Nanobody changes against a rhodanese domain-containing protein

The target was a rhodanese domain-containing protein from Actinopteri.

Target sequence: MAISDKDISYSDLKALLTKSNKGLLVVDVRTKEEVDRGHIPGSIHIPVDTVESALALDPAEFQAKYGVPKPPLDTPELVFHCQMGRRGGVATDKARGLGFQKAVNYAGGYQEWSEKEG

Starting nanobody, numbered sequentially rather than by an antibody scheme: QVQLVESGGGLVQAGGSLRLSCTASGRTSSIAGMAWFRQAPGKERDRVSAITWSLGYTWYHDSVKGRFTISRDNAKNTVYLQMNSLKPEDTAVYYCAANKGYTRLDEEYFDYWGQGTQVTVSS

Computed backbone of the complex, before any changes:
């Protein structure tokens, strides 16, 4: 099975988004071209190759770049995703390696999101 | 497609105030964030302030903190920049810009730009 304890489902993500919680951060790690064609509302964009450097920024620098506060290391609401799960998993592993131990991957990705929202 | 139109620029004495407006039209439901940039003659364009559409987080350049306030009126699809305690160094063309779909505040990530409005602060 490709799903792990670091993965969340569509239903899990919808529940998080429904809470309208300023603590939730959904990070789309696809290319800019992919995100320009469609994305999960409210997400921010950090290409997978830059996730480590982005999460290493000081809080002021992070907010200056992405418009939202940098998440704390202990956040339970840091979600990465890509198109179909692989790049999101890579990003999740990178974030956990930096101390974001509760970071999760939305494994269904934008492909699943667009099909179910659609 | 979104079109942005700025207004409210003009000539003002140092210490004075101006309020800039930026009204969005078209497919405005796709706007994720909006920002004000400014460019003085012979200088690079700088980001002045930004606001996220959904959650209302704001950002200010250090040179304007405490003097400028960005705000949004959802009903009018309008963003404002209230500029108080103006200084001659605030003289510039001010541009409104918007992200499509997601927030990223680097200049190259703004998809829509207004034509600009001149602000001149005399000493």
């Amino acid at each position: 099975m490709a799903i792990s304890d670091k993965d969340i489902s569509y239903s899990d993500l919808k529940a998080l988004l429904t809470k309208s919680n300023k603590g939730l951060l959904v990070v789309d790690v696809r290319t800019k071209e992919e995100v320009d064609r469609g994305h999960i509302p409210g997400s921010i964009h950090i290409p997978v190759d830059t996730v480590e450097s982005a999460l290493a920024l000081d809080p002021a620098e992070f907010q200056a770049k992405y418009g939202v506060p940098k998440p704390p290391l202990d956040t339970p609401e840091l979600v990465f995703h890509c198109q179909m799960g692989r790049r999101g998993g890579v990003a999740t592993d990178k974030a956990r390696g930096l101390g974001f131990q509760k970071a999760v991957n939305y494994a269904g990705g934008y492909q699943e999101w667009s099909e179910k929202e659609g | 497609q979104v079109q942005l139109v700025e207004s409210g620029g003009g000539l003002v004495q140092a210490g004075g105030s101006l309020r800039l407006s930026c009204t969005a039209s078209g497919r405005t439901s796709s706007i994720a964030g909006m920002a004000w940039f400014r460019q003085a003659p012979g200088k690079e364009r700088d980001r002045v302030s930004a606001i996220t559409w959904s959650l209302g987080y704001t950002w200010y350049h250090d040179s304007v903190k405490g003097r400028f306030t960005i705000s949004r009126d959802n009903a009018k699809n309008t963003v404002y920049l209230q500029m108080n305690s103006l200084k001659p160094e605030d003289t510039a063309v001010y541009y409104c810009a918007a992200n499509k779909g997601y927030t990223r505040l680097d200049e190259e990530y703004f998809d829509y730009w207004g034509q600009g409005t001149q602000v001149t602060v005399s000493s």

All structures and binding effects here were predicted by computation, and none was measured.

The first design, Y57V+D106V, hurt predicted binding badly. In the binder's CDR2, Tyr57 had hydrogen-bonded to the backbone of target Lys22 and lain against Lys22, Val68 and Pro69, while Asp106 in CDR3 had only grazed target Lys65. No reliable complex emerged. Valine lacks tyrosine's reach and hydroxyl, making position 57 the likelier cause.

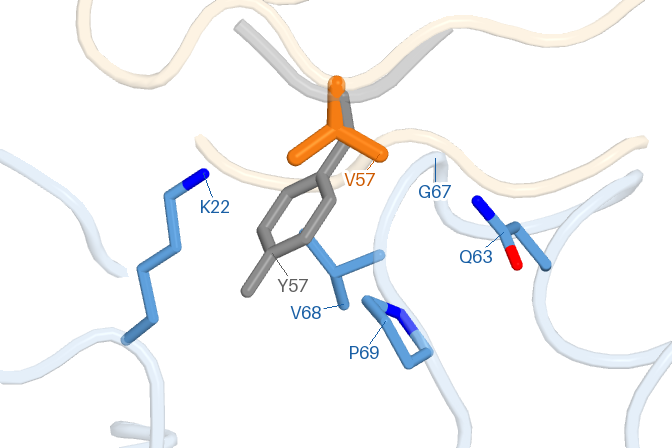
Y57V overlaid on the earlier pose near target Lys22, Val68 and Pro69, with the old side chain gray, the new one orange and target residues blue. Only one of the repeated predictions is pictured each time, with dashes for its possible hydrogen bonds; the description keeps to bonds found in a majority of the models.

With Y57W+L105P, the binder was expected to bind far less strongly than the starting design, and it found no settled pose. Leu105 in CDR3 had touched target Ala64, Lys65 and Gly67 and formed a backbone hydrogen bond with Lys65. Proline cannot donate such a bond, and tryptophan may have fitted Tyr57's site poorly; either could have been responsible.

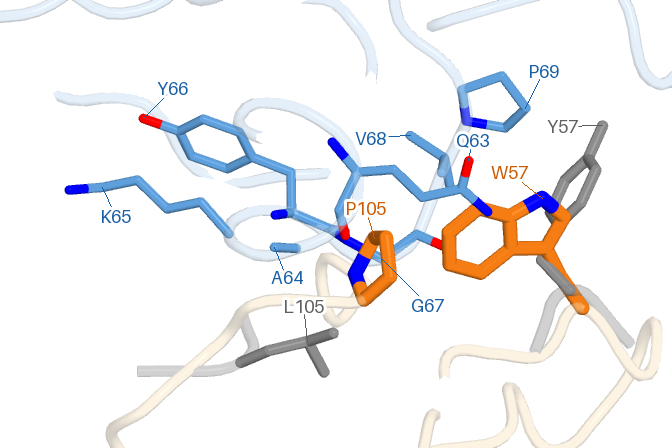
Y57W+L105P overlaid on the earlier pose, beside target residues Gln63 to Pro69.

For G33Q+G101I, predicted binding improved, and this became the running best. Binder Gly101 had offered a backbone hydrogen bond to target His39, whereas isoleucine packed against Val35 and His39, plausibly covering exposed nonpolar surface. Gln33 in CDR1 brushed target Tyr66, where glycine had made no lasting contact. Binder Tyr102 traded its packing on target Val35 and His45 for Gly42, Ser43 and Ile44, and Tyr57 lost its hydrogen bond.

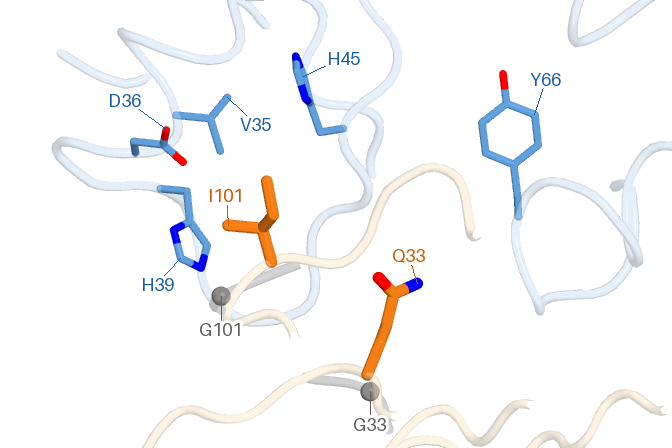
G33Q+G101I with target Val35, Asp36, His39, His45 and Tyr66.

The binder with L105V was predicted to bind far less avidly than the running best, with no dependable pose. Leu105 had bonded to the backbone of target Lys65 and rested on Tyr66 and Gly67. Valine is also hydrophobic but is shorter and branches next to the backbone, so leucine's shape apparently mattered.

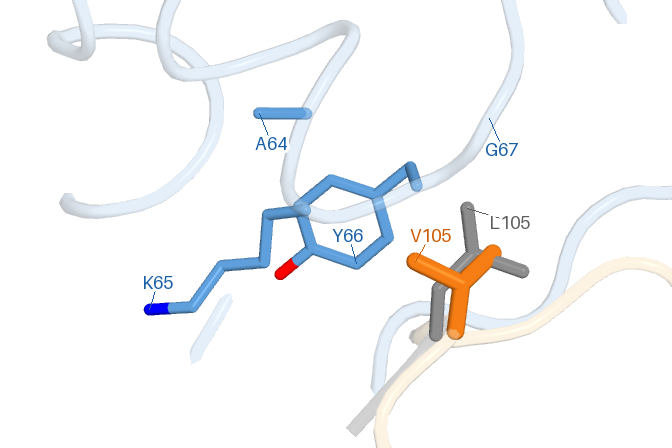
L105V beside target Ala64, Lys65, Tyr66 and Gly67.

The verdict on Q33V+T52Q+D111Y was a severely impaired binder in the model. Val33 lost the light touch on target Tyr66. In CDR2, Thr52 had sat against target Gly67, but the longer glutamine only skimmed Gly67 and Val68. Tyr111 gave up Asp111's salt bridge to target Lys32, along with its proximity to the like-charged Asp36. Binder Tyr102 also slipped back toward target Val35. No single change could be blamed.

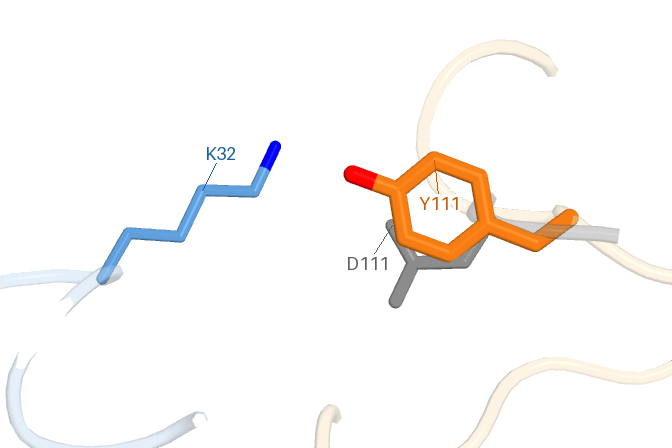
D111Y beside target Lys32.

The L55V change hurt predicted binding, though not drastically. Neither leucine nor valine at this CDR2 position held a steady contact with the target in this comparison, so the contacts did not explain the loss.

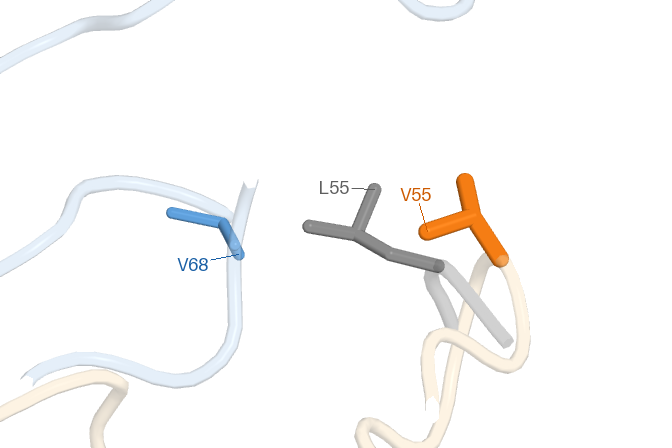
L55V near target Val68.

Changed by T52M+W59L+R104W, the binder was expected to bind much less strongly, and no credible complex formed. Binder Thr52 had packed against target Gly67, Trp59 against Ala64, and Arg104 against Tyr66. Extra bulk at 52 or 104 may have crowded the target, or leucine may have covered Ala64 less well than the broad indole ring.

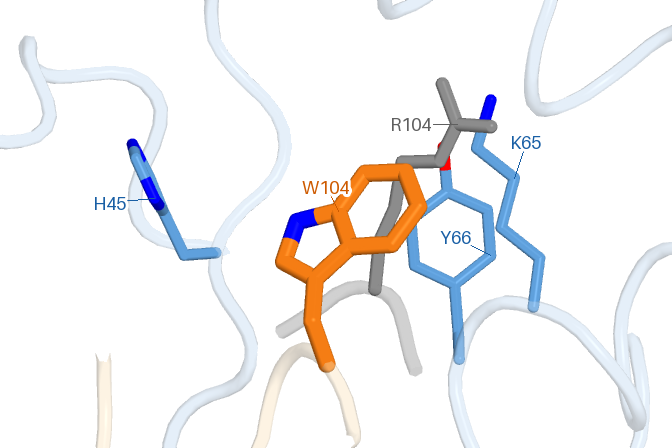
R104W with target His45, Lys65 and Tyr66.

With N99Q+K100R+R104P, predicted binding was essentially unaffected, and the running best stood. Binder position 99 stayed clear of the target, and position 100 still just reached target His39. Pro104 packed on target Lys65 and Tyr66 without arginine's positive charge near Lys65. Any relief may have been offset elsewhere: binder Thr103 lost its hydrogen bond to the backbone of target His45, and Asp111 lost its salt bridge.

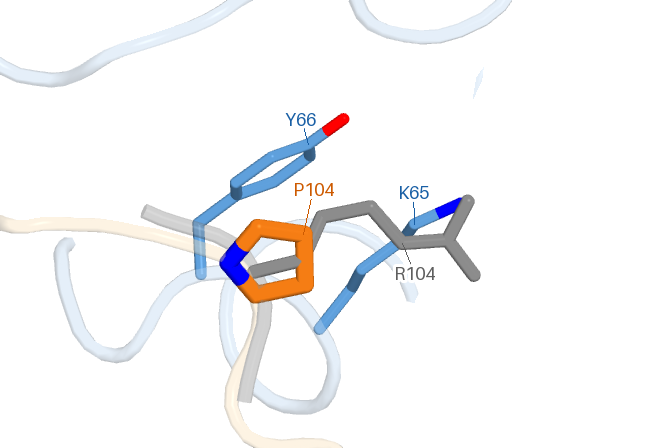
R104P beside target Lys65 and Tyr66.

The R104Q+D111Y design was predicted to bind about as avidly as the running best and was not kept. Neutral Gln104 lay against target Lys65 and Tyr66, while Tyr111 made no stable contact. Arg104 and the Asp111 salt bridge to target Lys32 both looked dispensable, although a gain from one change could have masked a loss from the other.

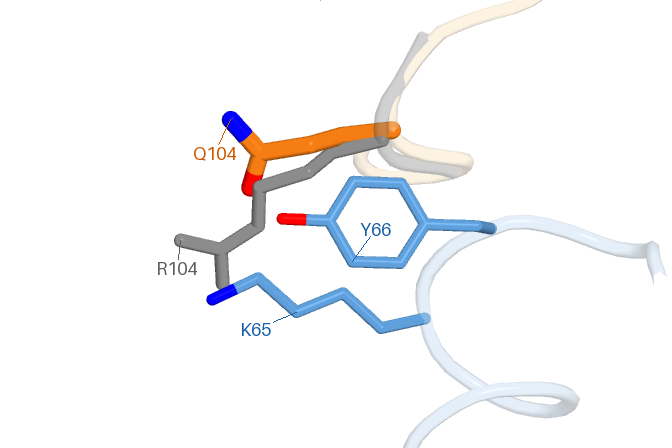
R104Q beside target Lys65 and Tyr66.

The predicted verdict on Y57M+I101S was a greatly weakened binder, without a trustworthy pose. Binder Tyr57 had covered target Val68 and Pro69, and Ile101 had covered Val35 and His39. Flexible methionine and small, polar serine probably loosened two separate packing sites at once.

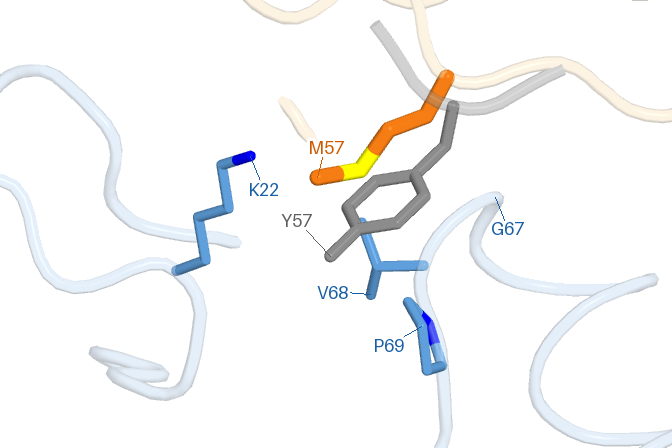
Y57M overlaid on the earlier pose near target Lys22, Gly67, Val68 and Pro69.

The combination Y57I+I101L+T103I sharply reduced predicted binding and left the pose undetermined. It kept the binder's side chains at 57 and 101 hydrophobic but altered their shapes. It also removed the hydroxyl of Thr103, a residue that had hydrogen-bonded to the backbone of target His45.

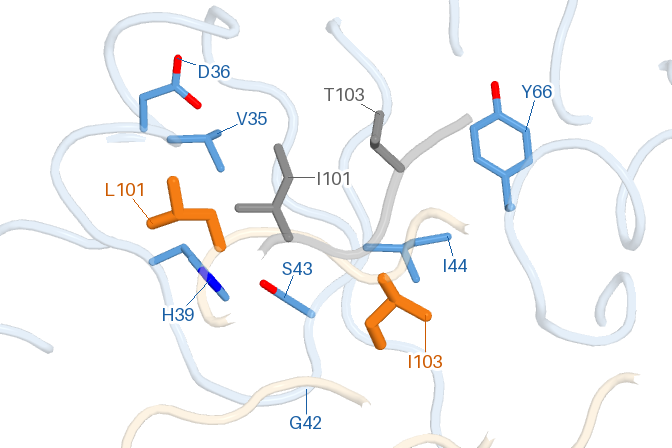
I101L+T103I with target Val35, His39, Ile44, Tyr66 and nearby residues.

Given T103I alone, the binder was expected to bind far less strongly, again lacking a reliable pose. Isoleucine could not reproduce threonine's bond to target His45, and its larger side chain may not have fitted beside that strand. This change was enough to account for the previous result, leaving I101L unjudged.

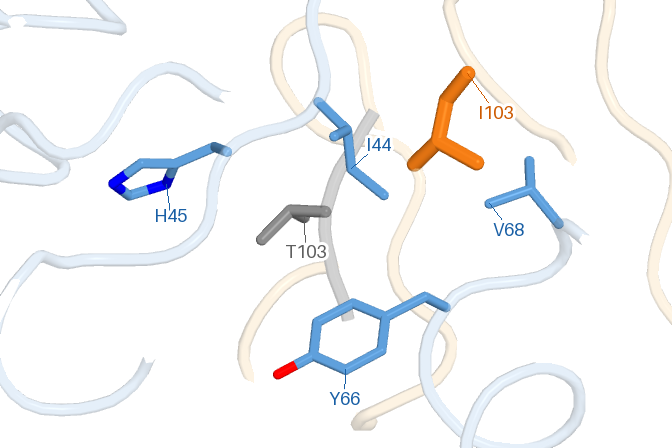
T103I overlaid on the earlier pose among target Ile44, His45, Tyr66 and Val68.

For I101V+R104S+L105V, predicted binding suffered heavily, and no convincing complex appeared. All three changes shortened CDR3 side chains, which had met target Val35 and His39, Tyr66, and Tyr66 and Gly67, respectively. Because L105V had been so damaging alone, little could be inferred about the other two.

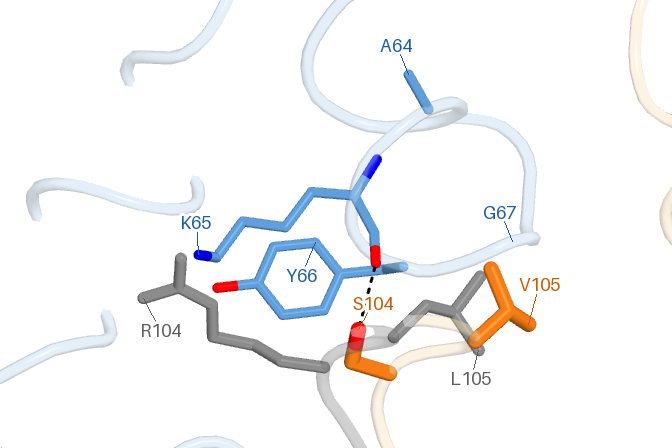
R104S+L105V beside target Ala64, Lys65, Tyr66 and Gly67.

The binder with Y102L was predicted to bind more avidly than the running best and replaced it. Tyrosine had spread over target Gly42, Ser43 and Ile44. Leucine packed only against Ile44 and kept the backbone hydrogen bond with target His45. Binder Ile101 gained contact with His45, and Arg104 with target Lys65, suggesting that the smaller side chain let the loop settle closer.

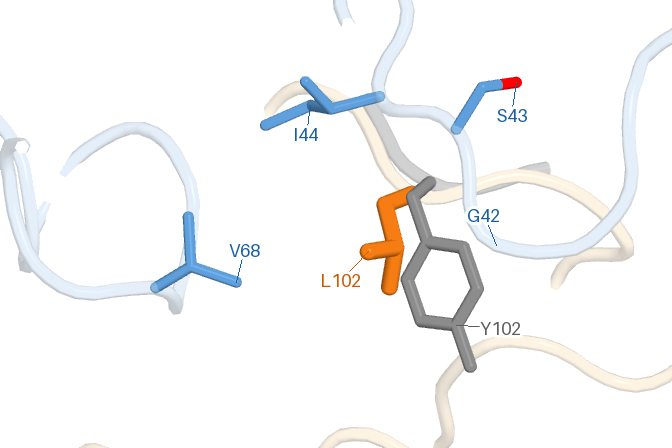
Y102L with target Gly42, Ser43, Ile44 and Val68.

The verdict on N99R+K100L+T103G was an improved binder by prediction, and all three changes were carried forward. Arg99 stayed off the target, and Leu100 kept lysine's backbone hydrogen bond to target His39. Thr103 had by now only grazed target Ile44, His45, Lys65 and Tyr66, as did glycine. Binder Gln33 gained a hydrogen bond to the backbone of Tyr66. Considered alongside T103I, this suggested that space at 103 mattered more than a hydroxyl, though the changes were not separated.

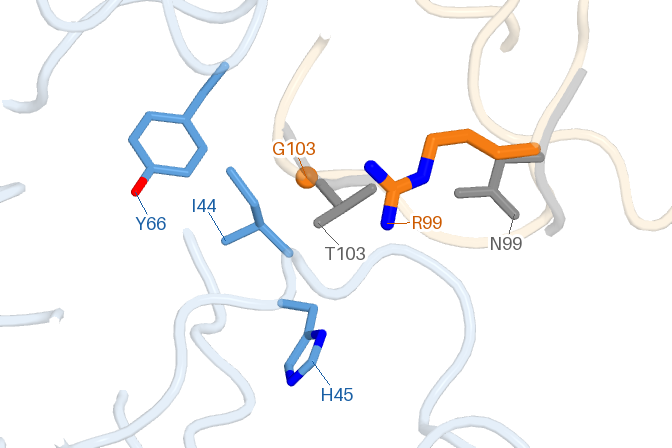
N99R+T103G with target Ile44, His45 and Tyr66.

The L55G+I101G design cut predicted binding steeply and was dropped. In the running best, binder Leu55 had packed against target Lys22, and Ile101 against Val35, His39 and His45. Gly55 lost contact, Gly101 scarcely reached His39, and binder Thr58 lost its backbone hydrogen bond to target Gln63. The loss of packing was the likely cause, perhaps compounded by looser loops.

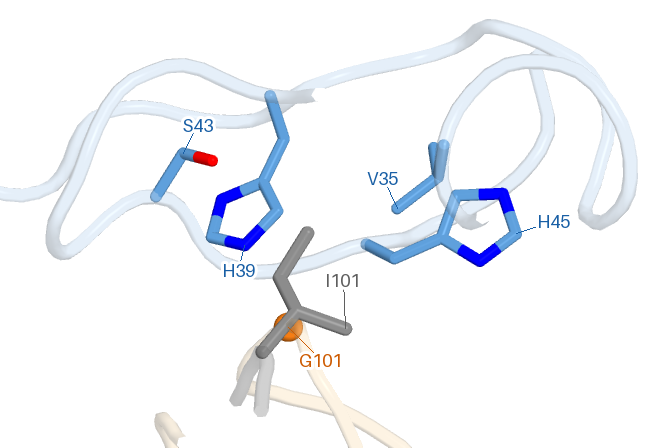
I101G with target Val35, His39, Ser43 and His45.

The best design overall carried G33Q+N99R+K100L+G101I+Y102L+T103G. It was predicted to bind far better than the starting nanobody, with a confidently modelled interface.

Final sequence: QVQLVESGGGLVQAGGSLRLSCTASGRTSSIAQMAWFRQAPGKERDRVSAITWSLGYTWYHDSVKGRFTISRDNAKNTVYLQMNSLKPEDTAVYYCAARLILGRLDEEYFDYWGQGTQVTVSS

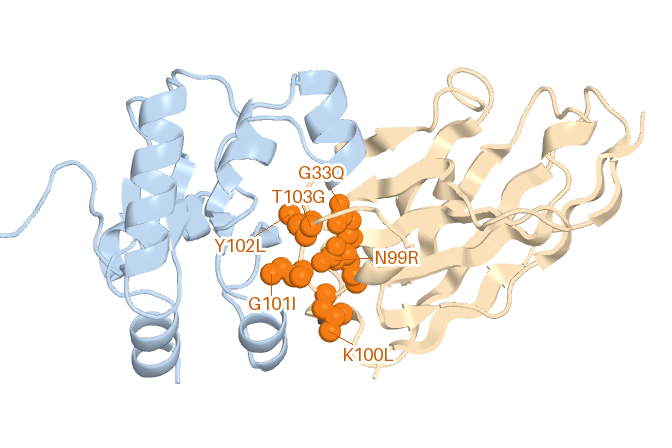
The final complex, with the target pale blue, the binder pale orange and side chains that differ from the start as orange spheres.

The predictions favored a CDR3 that joined backbone hydrogen bonds with closely fitted aliphatic side chains. Binder Leu100, Leu102 and Leu105 bonded through their backbones to target His39, His45 and Lys65, respectively. Single changes supported leucine over tyrosine at 102, against target Ile44, and leucine over valine at 105, against Lys65 to Gly67. Isoleucine at 101, covering target Val35, His39 and His45, and glycine at 103 were also favored, though only in combinations.

Outside CDR3, the modelled interface rested on binder Tyr57 over target Lys22, Val68 and Pro69, Trp59 on Ala64, and Leu55 on Lys22. Binder Gln33 and framework Arg47 supplied polar groups to the backbone of target Tyr66 and Ala64. Every design replacing Tyr57 or enlarging Thr52 fared much worse, although each carried other changes. The predictions argued most directly against isoleucine at 103 and valine at 105 or 55, and showed no net benefit in the designs that removed the charges at 104 and 111.